# Recognition of VapD by an antibody Fv

An arginine stands on a strand of the bacterial endoribonuclease VapD, offering a positive charge beside a pair of glutamines. The site also takes in a hydrophobic patch of sheet and part of a helix. The binder studied here is an antibody Fv.

VapD target: MAAAGLKGELAMAKYAIAFDLDTDTLSKTYTGNSHTNAYTDIKNTLEKYGFIRQQGSVYFGNETVDAVKTVMAARKLASKYEWFEPSVRDIRMLRIEDDNDLMVAFRDDD

Starting Fv: VH: QVQLVQSGAEVKKPGASVKVSCKAFGYTFKYSIMHWVRQAPGQGLEWVGWIFPISDQKRYAQKFQGRVTMTRDTSISTAYMELSRLRSDDTAVYYCARVGLGTGGGLDSWGQGTMVTVSS VL: DIQMTQSPSSVSASVGDRVTIACQASQYVSNALNWYQQRPGKAPQLLIYAASRLQSGVPSRFSGSGSGTDFTLTINSLQPEDFATYYCQQDLVDYWTFGGGTKLEIK

The predicted pose of the binder on its target:
């Protein structure tokens, strides 16, 4: 994951989206040349909602992202991509608590 | 300072299982994704899988599907990788590595490695 | 599955040389490409993330470039400690893959 110019932004994240794609279903429903391109489509959409990719299927919201914006991002994925909802086995909104941040406060995470 | 400390070397017979631990220090364990990567003697790096401790979400490389289980205990900041039905070509150093904040998917901290030897 | 192909598999060079290592993905990976250095007997260490971003503490003689499918690691003015094996790795999709490695040896 790359911080887009604000190094401390991820340490202040309040919400994350984590999803689990069924690759068998995705390969049957995805309309492009390779179903791995679905990850690029998801990245492009989630970034518009203020999510920063940690890796593949895990995204952290920047400081502007609240629960409403997180739900709207998930709804946008489902509405924009016909393959998304059938291919998702699991999708979670994860709340990140401030009281779990003490170790980060001891060290600046490069 | 971020540090990942792995359990000691293991010698196993074919057909057995091994469970390697990785204890994290110096960061908030549950918010960083943990990867497992192995390296057979004289060979390159091979991705085994990852676990996201806060959600328990995980992915395994296809060749390990059905033989590997990744778990964690957030109360002691420890990740585990268990590999079953071992065979001689599972002999390798097994590394845990975490995704660093601000690096995208970069694995910015690695454990020291755990040698697992599978021999009769 | 995204295959990562590194070239060359090995290269011999002298201290002070400039070395370029290539990495090619079988499918588009955007800038989701990392480079690692592994010295003999040691764990790998992150050098470059997001194709071109230098990890903290890594000397400026290392640089990364490329996007999409074709990526390059460049080491300017090789130092004795740079003789190691280098790996590329994509993190765009959930199923990660590493390149086969490039061993950099002293000439």
């Amino acid at each position: 994951m790359a911080a887009a110019g604000l190094k401390g932004e991820l340490a202040m994240a309040k919400y994350a989206i984590a999803f689990d794609l069924d690759t068998d279903t995705l390969s049957k429903t995805y309309t492009g040349n390779s179903h791995t391109n679905a990850y690029t489509d998801i990245k492009n959409t989630l970034e518009k909602y203020g999510f920063i990719r940690q890796q593949g299927s895990v995204y952290f919201g920047n400081e502007t992202v609240d629960a409403v914006k997180t739900v709207m991002a998930a709804r946008k994925l489902a509405s924009k991509y016909e393959w998304f909802e059938p291919s998702v086995r699991d999708i979670r909104m994860l709340r990140i608590e401030d009281d779990n941040d003490l170790m980060v406060a001891f060290r600046d995470d490069d | 300072q971020v540090q990942l400390v792995q359990s000691g070397a293991e010698v196993k017979k074919p057909g057995a299982s091994v469970k390697v631990s990785c204890k994290a220090f110096g960061y908030t364990f549950k918010y960083s994704i943990m990867h497992w990567v192995r390296q057979a003697p004289g060979q390159g790096l091979e991705w085994v899988g990852w676990i996201f401790p806060i959600s328990d979400q995980k992915r395994y490389a296809q060749k390990f599907q059905g033989r590997v289980t990744m778990t964690r205990d957030t109360s002691i900041s420890t990740a585990y990788m268990e590999l079953s039905r071992l065979r001689s070509d599972d002999t390798a150093v097994y590394y845990c590595a975490r995704v660093g904040l601000g690096t995208g998917g970069g694995l910015d901290s690695w454990g020291q490695g755990t040698m697992v030897t599978v021999s009769s | 599955d995204i295959q990562m192909t590194q070239s060359p598999s090995s290269v011999s060079a002298s201290v002070g040389d400039r070395v370029t290592i290539a990495c090619q993905a079988s499918q588009y990976v955007s800038n989701a490409l990392n480079w690692y250095q592994q010295r003999p007997g040691k764990a790998p260490q992150l050098l470059i993330y997001a194709a071109s971003r230098l990890q903290s503490g890594v000397p400026s003689r290392f640089s990364g470039s490329g996007s999409g499918t074709d990526f390059t690691l460049t080491i300017n003015s090789l130092q004795p400690e740079d003789f190691a094996t280098y790996y590329c790795q994509q993190d765009l999709v959930d199923y990660w893959t590493f390149g086969g490695g490039t061993k950099l040896e002293i000439k």

Binder residues carry H: for the heavy chain or L: for the light chain, and target residues have no prefix. Numbering is sequential along each chain. All structures and changes in binding are computed, and none is measured.

At the start, L:Asp91 forms a salt bridge with that arginine, Arg53, while its neighbours in CDR-L3 gather around Tyr39. H:Phe52 rests on the hydrophobic patch. Each variant is made from, and compared with, the baseline, meaning the best design so far.

## H:L101H and L:L92E

Together, H:L101H and L:L92E are predicted to impair binding severely. In the baseline, H:Leu101 of CDR-H3 only grazes Met1 and Gln54, while L:Leu92 of CDR-L3 lies against Tyr39. A carboxylate may be a poor substitute for leucine beside that ring, but the variant has no reliable pose, and neither mutation can be singled out.

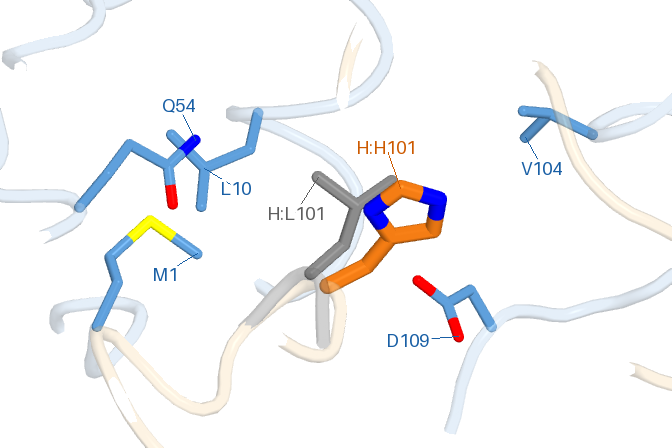
H:L101H laid onto the baseline pose near Met1, Leu10 and Gln54, with the old side chain gray, the new one orange and target residues blue. In every panel, a dashed line is a polar contact in that particular model; only those that persist from model to model count as bonds in the text.

## H:F52Y, H:S55N and H:G102S

The combination of H:F52Y, H:S55N and H:G102S is predicted to impair binding greatly. In CDR-H2, H:Phe52 covers Ala18, Val58, Phe60 and Leu94, and H:Ser55 touches Leu94 while its backbone bonds to Arg92. H:Gly102 just brushes Leu10. All three replacements add bulk, so crowding is plausible, although the new contacts cannot be established.

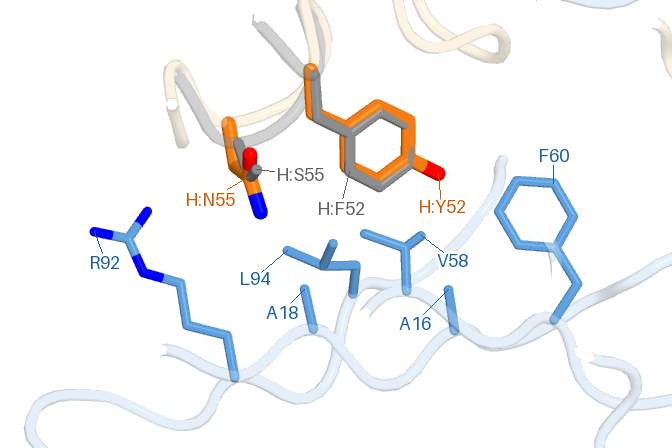
H:F52Y and H:S55N overlaid on the baseline pose, with Ala18, Val58, Phe60, Arg92 and Leu94.

## L:L92I and L:D94E

With L:L92I and L:D94E, binding is predicted to be much impaired. Both original residues contact Tyr39, and L:Asp94 hydrogen-bonds to it and to the side chain and backbone of Ser57. The variant cannot be placed with confidence. Since both mutations preserve chemical class, the result suggests that branching or reach matters in this part of CDR-L3.

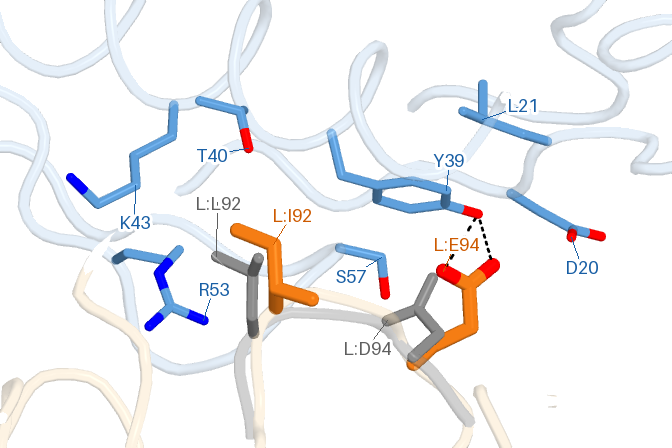
L:L92I and L:D94E among target residues including Tyr39, Arg53 and Ser57.

## H:V99M and L:V93N

Pairing H:V99M with L:V93N is predicted to impair binding sharply. H:Val99 sits at the fringe of Gln54 and Gln55, and L:Val93 nestles against Thr36 and Tyr39 on the helix. Methionine may need too much room, or asparagine may be too polar, but there is no dependable pose to settle the question.

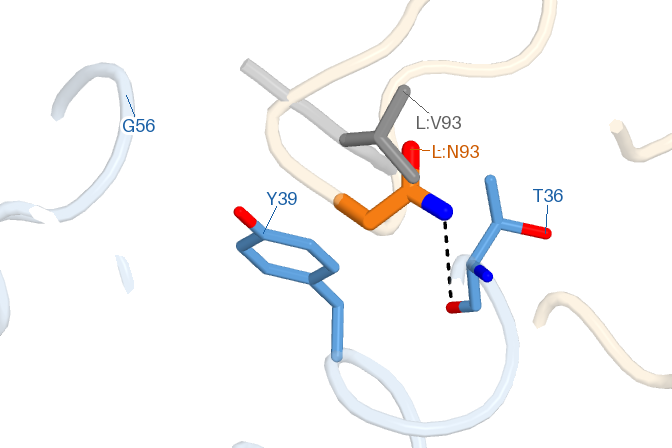
L:V93N beside Thr36, Tyr39 and Gly56.

## H:K30S

H:K30S is predicted to leave binding about the same. H:Lys30 of CDR-H1 scarcely reaches Asn100, and serine makes no lasting contact. The pose shifts and the backbone bond from H:Ser55 to Arg92 disappears, suggesting that neither this bond nor the lysine is essential. The starting design remains the baseline.

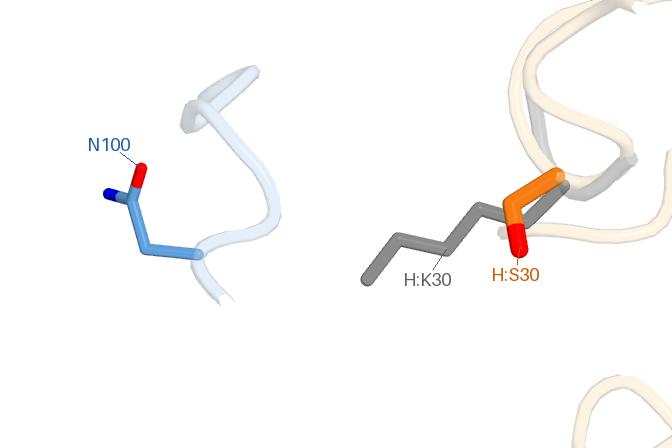
H:K30S next to Asn100.

## H:I33V, H:G104Q and L:D94P

A variant carrying H:I33V, H:G104Q and L:D94P is predicted to impair binding heavily. In the baseline, H:Ile33 leans on Gln55 and Val58, H:Gly104 skims Arg53 and Gln54, and L:Asp94 bonds to Tyr39 and Ser57. Proline cannot reproduce those hydrogen bonds and constrains the backbone, which makes it a reasonable suspect. With three mutations and no trustworthy pose, the cause stays open.

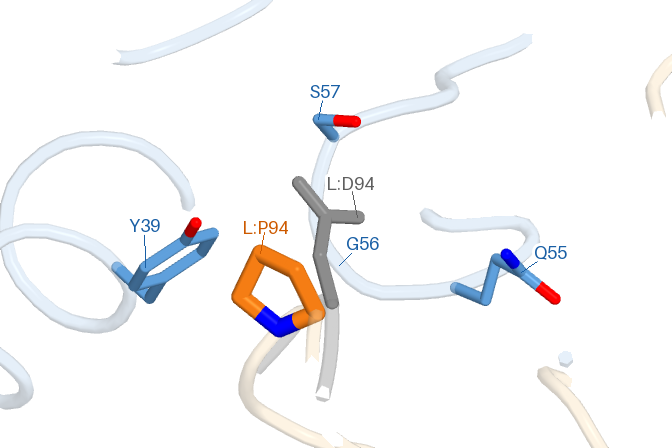
L:D94P superposed on the baseline pose, with Tyr39, Gln55, Gly56 and Ser57.

## H:S32H and L:W96S

H:S32H and L:W96S are jointly predicted to improve binding. Neither serine nor histidine at H:32 holds a steady target contact, and serine at L:96 gives up the tryptophan's contact with Gln55. The gains lie elsewhere: H:Tyr31 meets Glu97, H:Ile33 meets Gln54, and L:Ser30 hydrogen-bonds to Lys43, although H:Gly105 loses its backbone bond with Gln54.

Removing a bulky ring may let the loops settle differently, but the histidine could also contribute. Both mutations enter the baseline.

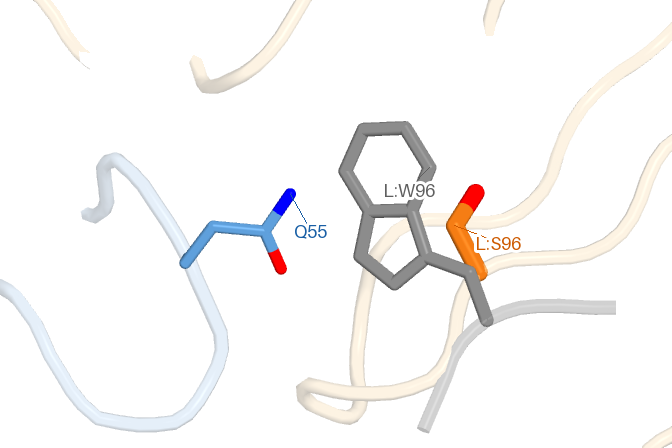
L:W96S beside Gln55.

## L:D94H

Predicted binding is essentially unchanged by L:D94H. In the new baseline, L:Asp94 fits against Gly56 and Ser57, bonding to their backbones and to the serine side chain. Histidine instead bonds to Glu97 in a different pose, so the tie does not show that it fits the aspartate's niche. The aspartate stays.

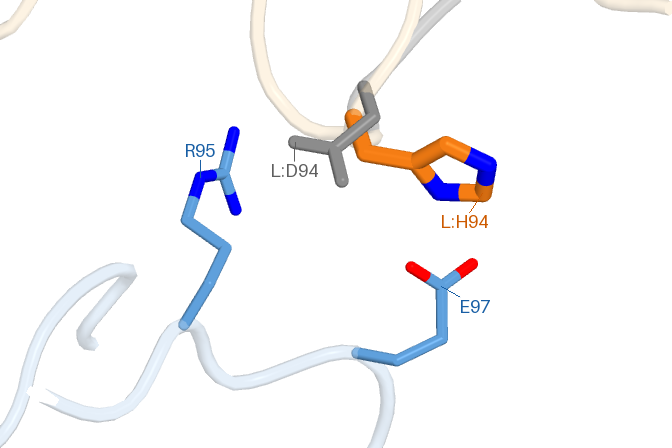
L:D94H near Arg95 and Glu97, with the old binder laid onto the new pose.

## H:L101P and L:A32D

Introducing H:L101P with L:A32D is predicted to impair binding severely. H:Leu101 now touches Phe60 and bonds through its backbone to Gln54, while L:Ala32 lies just within reach of Arg53. No credible pose emerges for the variant. Proline may distort CDR-H3, and aspartate may sit poorly near an arginine that L:Asp91 already engages.

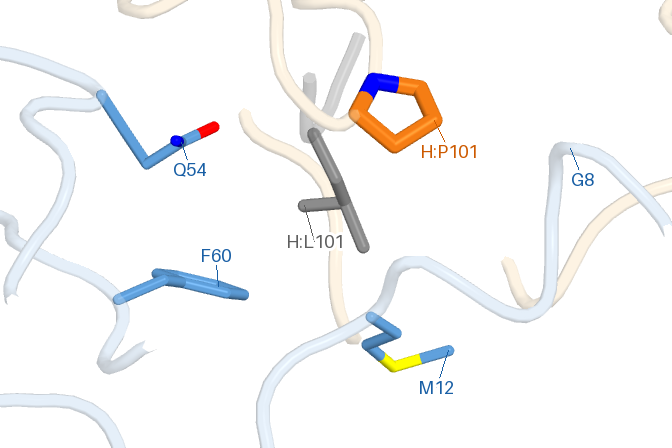
H:L101P placed on the baseline pose, with Gly8, Met12, Gln54 and Phe60.

## L:S30E

On its own, L:S30E is predicted to impair binding. L:Ser30 of CDR-L1 touches and hydrogen-bonds to Lys43, and glutamate replaces this with a salt bridge. Elsewhere, the backbones of H:Tyr31 and H:Ile33 gain bonds to Gln54 and H:Arg59 bonds to the Phe19 backbone, while H:Tyr31 stops resting on Glu97.

These contacts do not readily explain the loss. The ion pair may fail to repay the cost of stripping water from a carboxylate. Serine is retained.

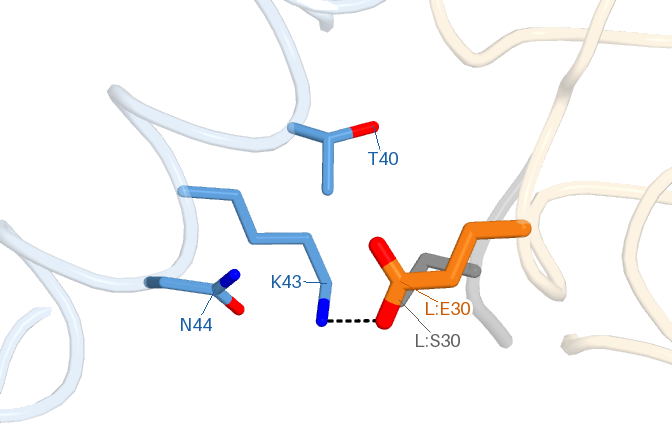
L:S30E with Thr40, Lys43 and Asn44.

## H:G104F, L:A32D and L:S52D

Binding is predicted to be greatly impaired by H:G104F, L:A32D and L:S52D together. The backbone of H:Gly104 bonds to Arg53, L:Ala32 grazes the same residue, and L:Ser52 has no stable target contact. The variant's placement is uncertain. Added bulk or charge around Arg53 may be responsible, and L:A32D now features in two large losses, though never alone.

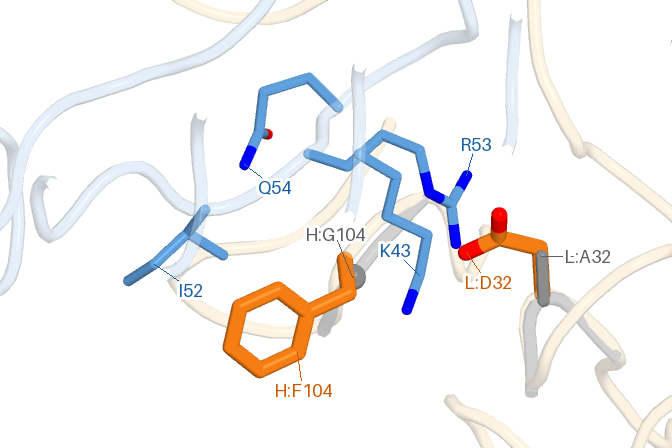
H:G104F and L:A32D overlaid on the baseline pose, with Lys43, Ile52, Arg53 and Gln54.

## H:L101P and L:D94P

The double mutation H:L101P and L:D94P is predicted to impair binding drastically. H:Leu101 engages Gln54 and Phe60, and L:Asp94 holds the loop at Gly56 and Ser57. Proline lacks an amide hydrogen and restricts loop shape, so it could disrupt either site. The variant yields no reliable structure to show which.

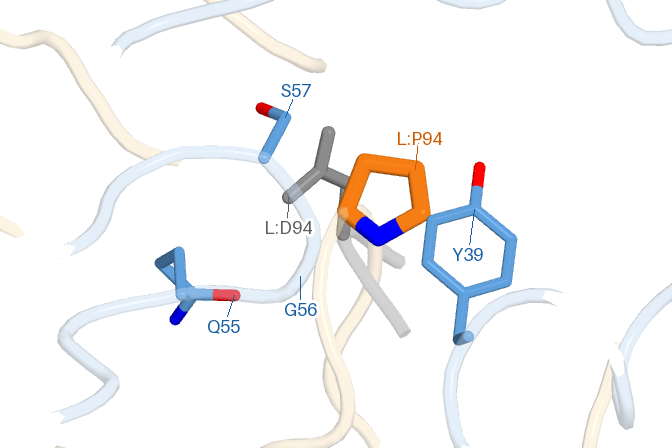
L:D94P set onto the baseline pose beside Tyr39, Gln55, Gly56 and Ser57.

## H:G100L and L:Q27K

H:G100L combined with L:Q27K is predicted to impair binding by a wide margin. H:Gly100 lightly touches Gln54, and L:Gln27 hydrogen-bonds to Ser34 and Thr36. Lysine cannot accept hydrogen bonds as glutamine does, and leucine may crowd CDR-H3. Without a convincing pose, both explanations remain conjecture.

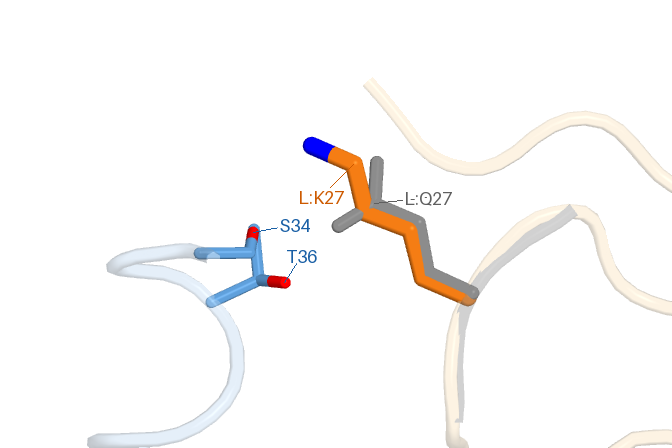
L:Q27K superposed on the baseline pose, with Ser34 and Thr36.

## H:G104Q

The single mutation H:G104Q is predicted to improve binding. Glutamine keeps glycine's backbone bond to Arg53 and adds no steady contact, while H:Ile33 slips off Gln55. The contacts therefore leave the gain unexplained, though replacing a flexible glycine may steady CDR-H3.

The mutation joins the baseline. Its earlier appearance with H:I33V and L:D94P shows how little a combined loss says about any one member.

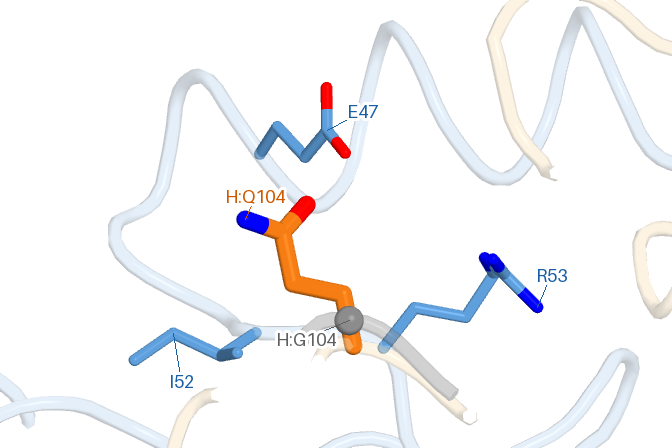
H:G104Q near Glu47, Ile52 and Arg53.

## H:Q57F and H:Q104G

H:Q57F with the reversion H:Q104G is predicted to make little difference to binding. H:Gln57 bonds to Ser57 and the Phe19 backbone, whereas phenylalanine spreads over Ala18, Phe19, Asp20, Asp90 and Arg92. Glycine at H:104 keeps the bond to Arg53. H:Tyr31 trades its packing against Glu97 for Phe60, its backbone and that of H:Ile33 bond to Gln54, and L:Asp94 sits less closely against Ser57.

The new ring may offset the loss of H:Gln104, but it is not tested alone. The baseline stands.

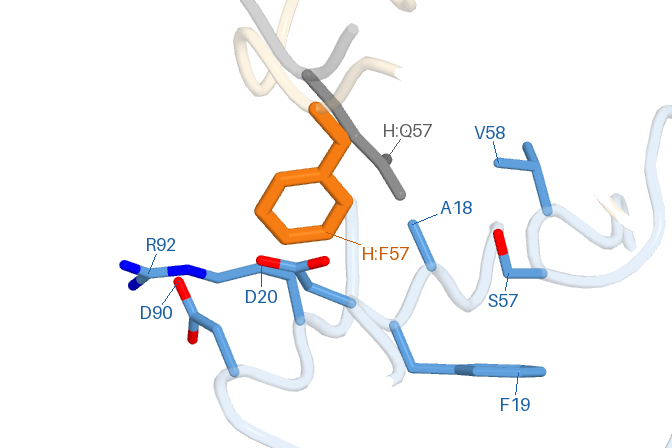
H:Q57F among target residues including Ala18, Phe19, Asp20, Asp90 and Arg92.

## H:F52Y

Taken alone, H:F52Y is predicted to impair binding. Phenylalanine contacts Val58, Phe60 and Leu94, while tyrosine keeps Val58 and Leu94 but loses Phe60. Backbone bonds from H:Tyr31 and H:Ile33 to Gln54 appear without rescuing the variant. With these neighbours, the hydroxyl seems to spoil the ring's fit on the hydrophobic patch, and the mutation is not kept.

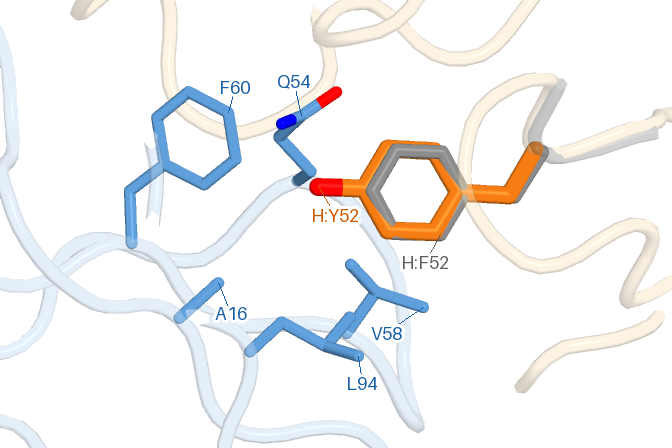
H:F52Y with Ala16, Gln54, Val58, Phe60 and Leu94.

## H:Q104F

For H:Q104F, the prediction is impaired binding. Phenylalanine lies against Ile52, and H:Tyr31 gains contact with Phe60, but the backbone bond to Arg53 is lost. Glycine and glutamine both support that bond, which may be worth more than the added hydrophobic contact. H:Gln104 remains.

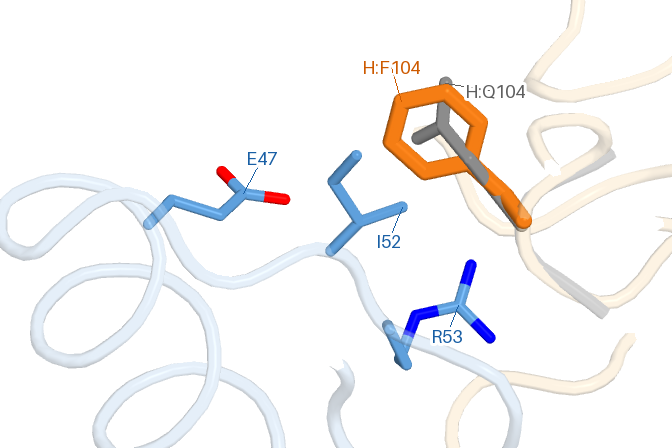
H:Q104F beside Glu47, Ile52 and Arg53.

## H:Y31Q, H:F52Y and H:G102S

Together, H:Y31Q, H:F52Y and H:G102S are predicted to improve binding. H:Tyr31 lies against Ile96 and Glu97 and bonds to the Glu97 backbone. Glutamine keeps Ile96, reaches Phe60 and bonds through its own backbone to Gln54. H:Tyr52 again contacts Val58 and Leu94 without Phe60, and neither residue at H:102 steadily touches the target. H:Ile33 gains a backbone bond to Gln54 and regains Gln55, while H:Ile54 meets Ile96.

H:Gln31 may cover the surface that H:Tyr52 vacates, allowing a mutation that is unfavourable alone to be accommodated. No single mutation can take the credit, and all three are carried forward.

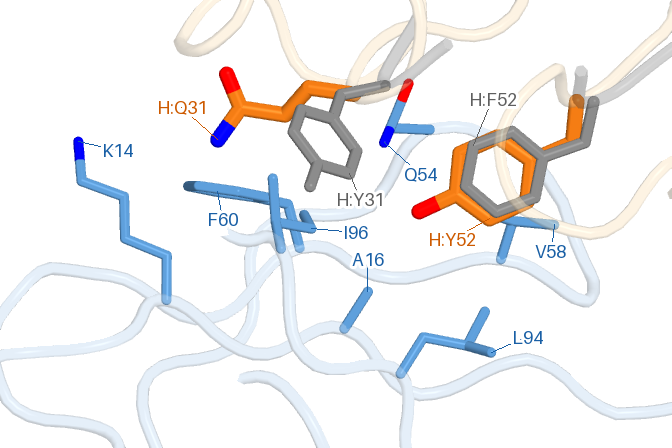
H:Y31Q and H:F52Y among target residues including Gln54, Val58, Phe60, Leu94 and Ile96.

## The resulting Fv

The best design carries H:Y31Q, H:S32H, H:F52Y, H:G102S, H:G104Q and L:W96S. It is predicted to bind far better than the starting Fv, and its interface is modelled with confidence.

Final Fv: VH: QVQLVQSGAEVKKPGASVKVSCKAFGYTFKQHIMHWVRQAPGQGLEWVGWIYPISDQKRYAQKFQGRVTMTRDTSISTAYMELSRLRSDDTAVYYCARVGLSTQGGLDSWGQGTMVTVSS VL: DIQMTQSPSSVSASVGDRVTIACQASQYVSNALNWYQQRPGKAPQLLIYAASRLQSGVPSRFSGSGSGTDFTLTINSLQPEDFATYYCQQDLVDYSTFGGGTKLEIK

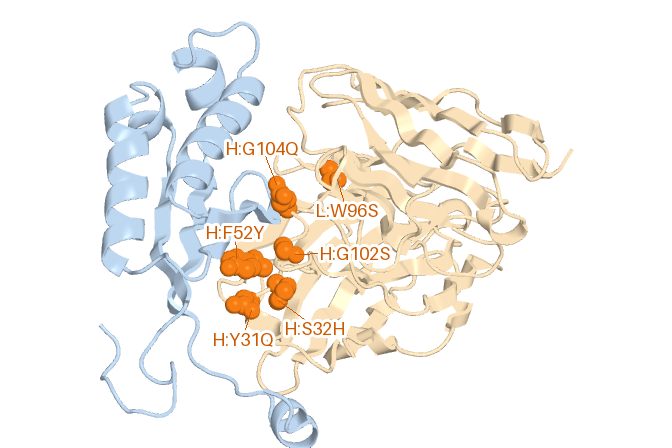
The whole final complex, with VapD pale blue, the Fv pale orange and side chains that differ from the start as orange spheres.

## What VapD asks of a binder

The predictions favor backbone hydrogen bonds along the strand from Arg53 to Gln55. H:Gln104, H:Gly105 and L:Asp91 address Arg53, with the aspartate adding a salt bridge. H:Gln31 and H:Ile33 address Gln54, and L:Val93 and L:Asp94 address Gln55. The Gln54 bonds also appear in unimproved variants, so they do not suffice. At H:104, glutamine is preferred to glycine or phenylalanine.

The patch of Val58, Phe60, Leu94 and Ile96 is covered in the best model by aliphatic and aromatic side chains at H:33, H:50, H:52, H:54 and H:101, assisted by H:Gln31. Tyrosine at H:52 appears in an improved variant only alongside H:Gln31 and H:Ser102. Nearby, H:Arg59 pairs with Asp20.

In the light chain, the favored design keeps aliphatic L:Leu92 and L:Val93 against Tyr39, the short carboxylate of L:Asp94 at Gly56 and Ser57, an amide at L:27 for Ser34 and Thr36, and neutral L:Ser30 for Lys43. Small L:Ser96 is favored in company with H:His32.

The predictions argue against glutamate at L:30 and phenylalanine at H:104, although each makes an appealing new contact. Proline at H:101 or L:94 and aspartate at L:32 are also best avoided, with the caution that the evidence against them comes only from combined mutations.